A binder for RNA polymerase sigma-70 region 2 domain-containing protein from Telmatocola sphagniphila faces a mixed surface: aliphatic and aromatic side chains lie across helices bordered by mostly acidic residues. The problem is to cover the greasy part without stripping water from charged groups and leaving them unpaired.

The target, possibly one domain of the full protein, is: MLIPMTVPVSIPVLSLEARQQAFVTILPLLETKARFALRDLASPHDREDAVAEVVALAWEHFRQSRPLPASRFIQQIPLFIATVRQRLSSCPV

The starting design, an 85-residue minibinder, is: MKKIFEPIREALSKIIKKLRKEGGKNPYIPLHKAKKMMKEMFKKVFNKIDDPEIREEFPPLFKLYYYIFQRKIRKNGEFRILIIQ

Folding the sequences together gives this model.
Amino acid sequence: MLIPMTVPVSIPVLSLEARQQAFVTILPLLETKARFALRDLASPHDREDAVAEVVALAWEHFRQSRPLPASRFIQQIPLFIATVRQRLSSCPV
Amino acid sequence: MKKIFEPIREALSKIIKKLRKEGGKNPYIPLHKAKKMMKEMFKKVFNKIDDPEIREEFPPLFKLYYYIFQRKIRKNGEFRILIIQ
């Protein structure tokens, strides 16, 4: 038996704000881990931009994922850093 | 209640609207210029906030939007193409 298609009722402003607030609690740790992992980049400007990319990528996944406690999401940080490194390597010039 | 978040959301929305409007007038805003616009708007908004609880919470939320918007500017050609289409 198929259950009728359920459309989530959209009251998105409160849900988005809650996700933003939760993500912000881990933001300092995310920045610290990314800066350390990317310390081999010679240019501080390039390093700052790469860190910003890690943060933005992490936010996209955090926003789209099933709700997880921010503390459990921290375990995914190495994946986001690795993804950004791969993107940097695939654009050699 | 949670009225602290409402002024923060309103201020961030104004920053984003202004930056989006400037991006629409000049579709090729350089990243360093967008960063400068964000910093200037942050200062203007933050200096108008008197409530100490809101002053404590505003910078981390602004920083999140700073990173999100910075990525959109860096991919501006991709987003502009999608938006125009």

All structures and binding effects here are computed, not measured. The binder's third helix lies along the site, while its first and second helices reach target E17 and D49, respectively. Each variant is built on and compared with the best design so far, the incumbent.

## Variant 1: R71Y

Binder R71, in helix 3, forms salt bridges with target E53 and E60 and rests on A56, but sits near the target's like-charged R87. As far as predicted binding goes, R71Y is neutral. The tyrosine lies against E53 and A56, so ring packing and relief of repulsion may offset the lost bridges. The arginine stays.

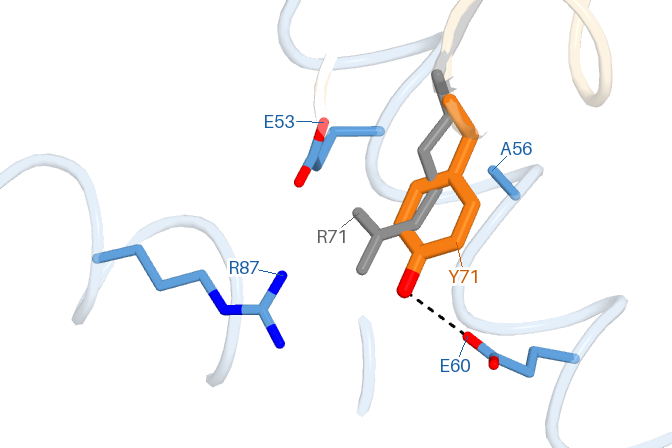
R71Y beside target E53, A56, E60 and R87, with the old side chain gray, the new one orange and target residues blue. Throughout, dashed lines are the polar contacts of just the one model drawn; the text goes by what most predictions agree on, which may be fewer bonds.

## Variant 2: K35Y

Binder K35 reaches from helix 2 to pair with target D49. Predicted affinity with K35Y is compromised. No reliable bound arrangement emerges, but a neutral ring plausibly cannot replace the attraction between amine and carboxylate.

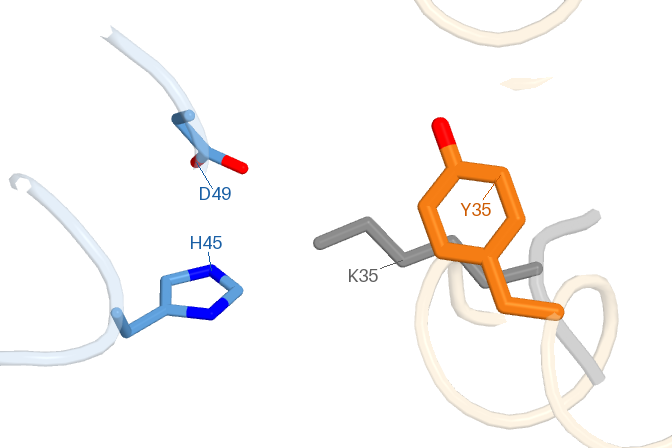
K35Y with target H45 and D49.

## Variant 3: R9T+L64M+R74N

Binder R9 and R74 form salt bridges with target E17 and E53, respectively, while binder L64 nestles among target Q20, F23, V24 and W59. On this prediction, R9T+L64M+R74N would make binding far weaker. The binder cannot be placed with confidence. Two charges go and a central hydrophobic residue changes shape, so no single substitution can take the blame.

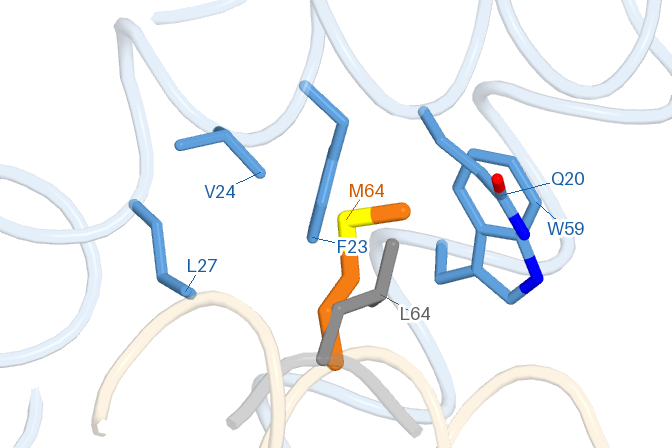
L64M among target Q20, F23, V24, L27 and W59.

## Variant 4: K63R

Binder K63, in helix 3, leans on target L27 and pairs with E31. With K63R in place, the modelled binder appears to outbind the incumbent, and the substitution is kept. Arginine retains the E31 bridge, and its broad guanidinium may meet the carboxylate more favorably. Elsewhere, binder L61 gains target V24, while binder positions 63 and 67 both lose L27.

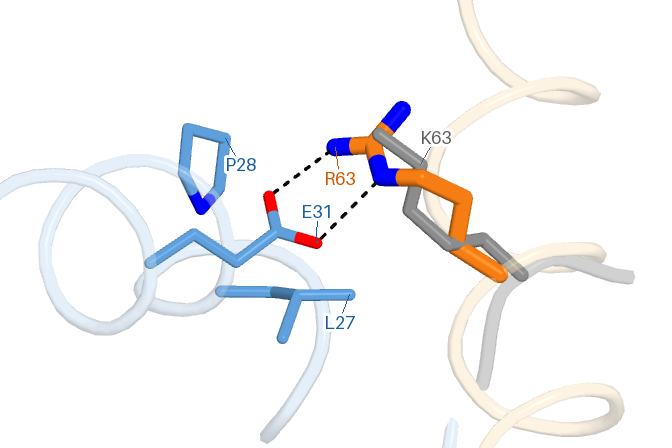
K63R with target L27, P28 and E31.

## Variant 5: I68F

Binder I68, further along helix 3, sits against target W59. Given I68F, predicted binding drops sharply. There is no dependable structure to inspect, though the larger, rigid ring may not fit beside the tryptophan.

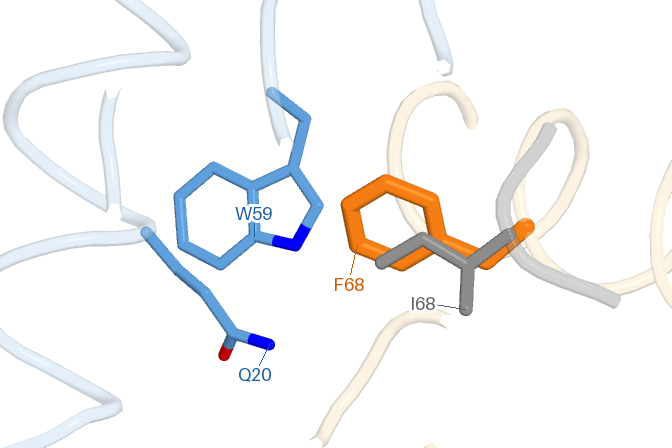
I68F with target Q20 and W59.

## Variant 6: Y65H

Binder Y65, in helix 3, both touches target Q20 and hydrogen-bonds to it. In silico, the Y65H variant's affinity improves over the incumbent, which now becomes K63R+Y65H. The smaller ring keeps the hydrogen bond without the packing, and binder L61 loses target V24. A compact polar residue may suit this spot, but the contacts do not explain the gain.

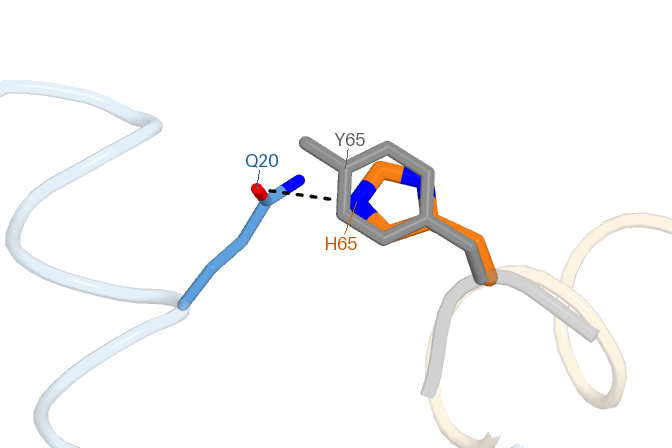
Y65H beside target Q20.

## Variant 7: I68L

Leucine moves the branch point of binder I68, the neighbor of target W59, without changing its size. For predicted binding, I68L is detrimental. Yet the leucine reaches both W59 and A56, and binder L61 and R71 add packing against target V24 and E53. Taken with I68F, this suggests that isoleucine's shape matters more than extra contact.

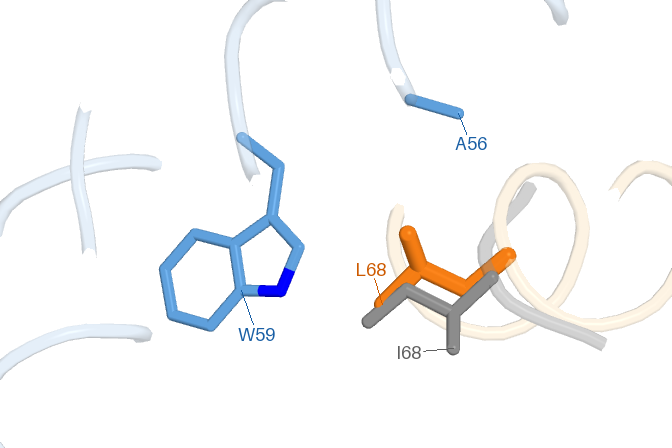
I68L with target A56 and W59.

## Variant 8: R63L

Binder R63 holds a salt bridge to target E31. Expected affinity with R63L is severely compromised. Leucine finds target L27 but offers the carboxylate nothing, and that hydrophobic contact seems a poor exchange for the ion pair.

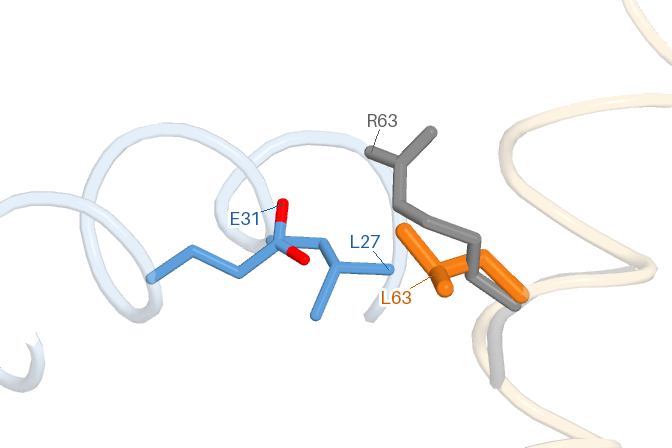
R63L with target L27 and E31.

## Variant 9: R63Y

Here the same binder arginine, the partner of target E31, gives way to an aromatic ring with a hydroxyl. By this calculation, R63Y would leave binding much weaker. The geometry is uncertain, but both neutral replacements fare badly, which points to a need for positive charge at position 63.

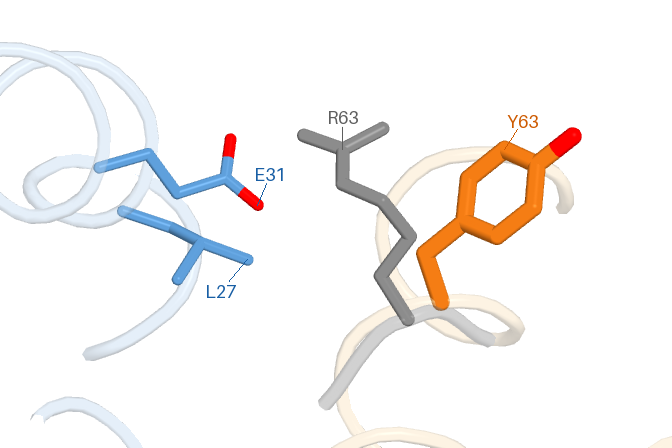
R63Y with target L27 and E31.

## Variant 10: I15A

Binder I15 lies in helix 1 and makes no lasting contact with the target. Carrying I15A, the binder is predicted to underperform the incumbent. Alanine makes no such contact either, so the interface offers no explanation. Trimming the side chain may loosen the binder's own fold.

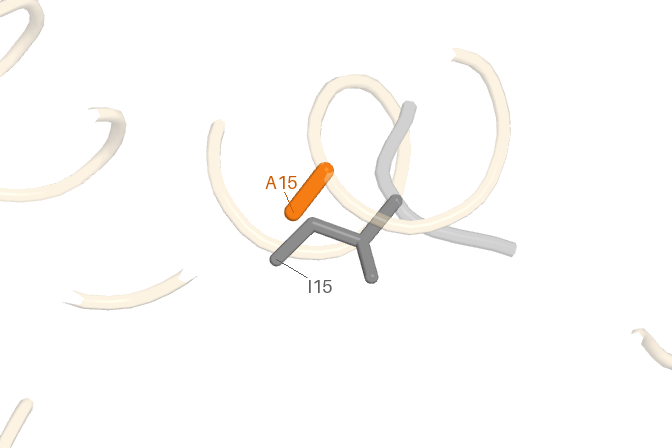
I15A, with no target residue near enough to draw.

## Variant 11: K35Q

This substitution puts a neutral amide in place of binder K35, the partner of target D49. Computed binding falls with K35Q. Glutamine finds no steady partner, and a new hydrogen bond from binder E57 to target Q21 does not rescue the variant. As with tyrosine here, the missing charge is the likely cause.

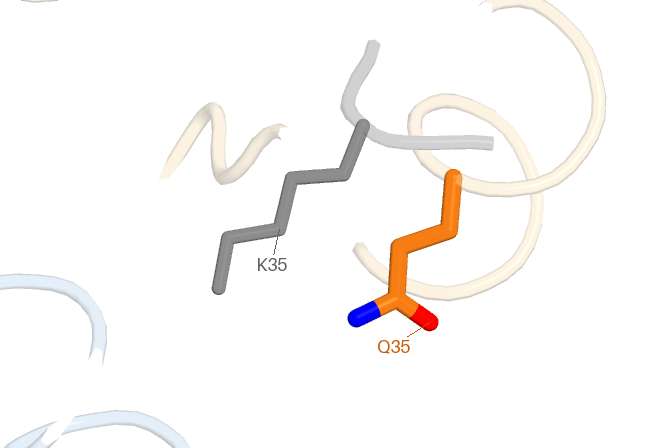
K35Q, with the old binder laid onto the new pose and no target residue near enough to draw.

## Variant 12: E57L+I68L+R71Y

In helix 3, binder E57 grazes target Q21, I68 meets target W59, and R71 bridges to target E53 and E60. In silico, affinity with E57L+I68L+R71Y declines relative to the incumbent. Binder L57 has no stable contact, L68 meets target A56 and W59, and Y71 meets target E53 and A56. The binder also shifts, bringing its Y67 to target R35 and its Q70 to target A52. I68L is the natural suspect, since it hurts alone, though the other two may contribute.

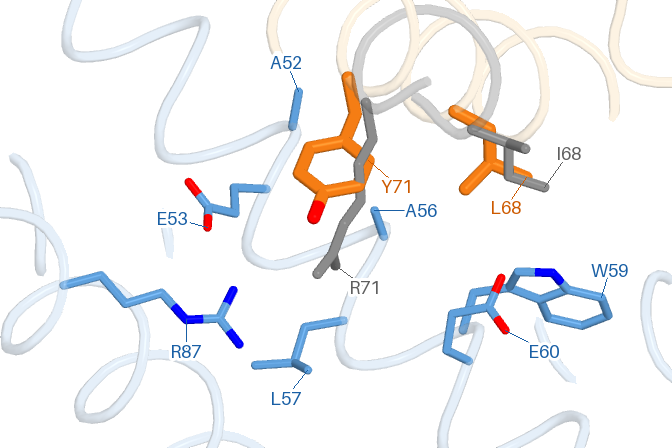
I68L+R71Y with target residues including E53, A56, W59 and E60.

## Variant 13: F5L

Binder F5, in helix 1, spreads across target E17, Q20 and Q21. In the model, F5L is detrimental to binding. Leucine reaches only E17. These polar side chains have methylene stems, which a broad ring probably covers better.

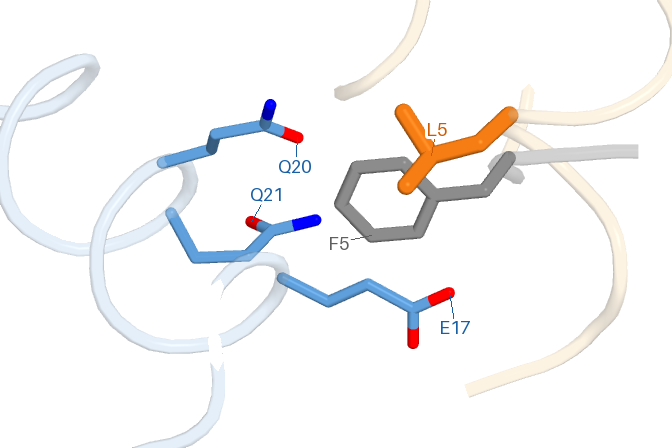
F5L with target E17, Q20 and Q21.

## Variant 14: Y67F

Binder Y67, in helix 3, lies against target E31, A52 and V55 and donates a hydrogen bond to E31. Predicted affinity for Y67F is heavily compromised, and no trustworthy complex results. Only the hydroxyl is removed, which suggests that a ring this close to the carboxylate must also supply a donor.

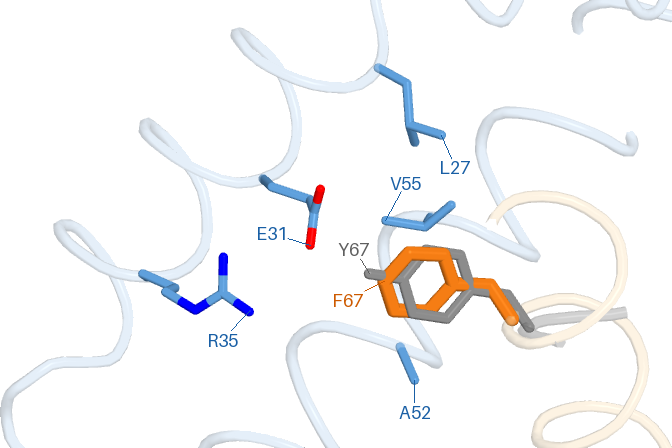
Y67F with target L27, E31, R35, A52 and V55.

## Variant 15: E57L+Q70V+R74L

Binder E57 only brushes target Q21, Q70 skims target D49 and A52, and R74 pairs with target E53. On this prediction, E57L+Q70V+R74L would make binding stronger, and all three are carried forward. Binder L57 settles on Q21, V70 on A52 and L74 on D49.

Binder L61, R63 and R71 also gain packing on target V24, L27 and E53, respectively, while target Q20 loses its contact with binder F5 and its hydrogen bond to binder H65. Closer packing along helix 3 may outweigh the lost polar interactions, but the credit cannot be divided among the substitutions.

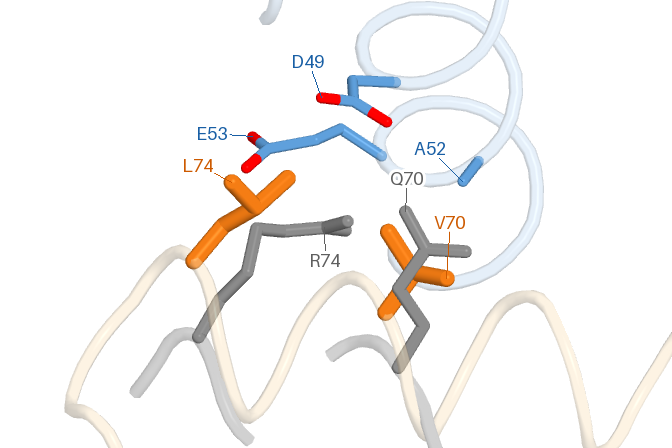
Q70V+R74L with target D49, A52 and E53.

## Variant 16: R71Y

In the new incumbent, binder R71 rests on target E53 and A56 and pairs with E60, still near target R87. With R71Y in place, the modelled binder appears to match the incumbent, so the arginine remains. Tyrosine keeps the packing, binder Y67 gains a hydrogen bond to target R35, and binder R63 loses target L27. Again, lost attraction and relieved repulsion may roughly cancel.

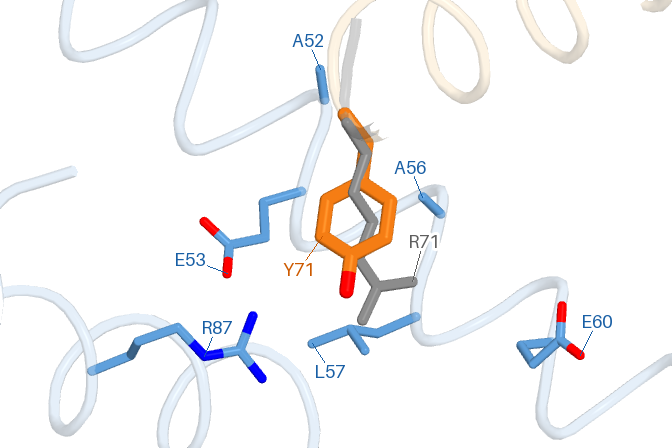
R71Y with target residues including E53, A56, E60 and R87.

## What the target wants

The best design carries E57L+K63R+Y65H+Q70V+R74L. It is predicted to bind far better than the start, although its modelled interface is only moderately certain.

Its sequence is: MKKIFEPIREALSKIIKKLRKEGGKNPYIPLHKAKKMMKEMFKKVFNKIDDPEIRELFPPLFRLHYYIFVRKILKNGEFRILIIQ

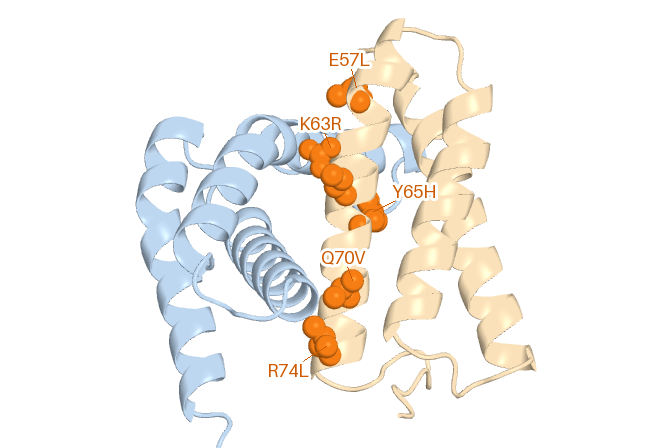
The final complex, with the target pale blue, the binder pale orange and the side chains that differ from the start as orange spheres.

The predictions favor a helix that covers the hydrophobic patch while satisfying target E31 with a positive charge at binder position 63, preferably arginine, and a tyrosine hydroxyl at 67. Binder P60, L61, L64 and I68 cover the patch around target V24 and W59. Of these, only position 68 is tested alone, and it prefers isoleucine. Outside this helix, the predictions favor phenylalanine at binder position 5, lysine at 35 opposite target D49, and isoleucine at 15, away from the interface.

They also favor histidine over tyrosine at binder position 65 and, as a set, aliphatic residues at 57, 70 and 74, while 71 accepts arginine or tyrosine. The changes to avoid are neutralizing 35 or 63, removing the hydroxyl at 67, reshaping 68, and shrinking 5 or 15.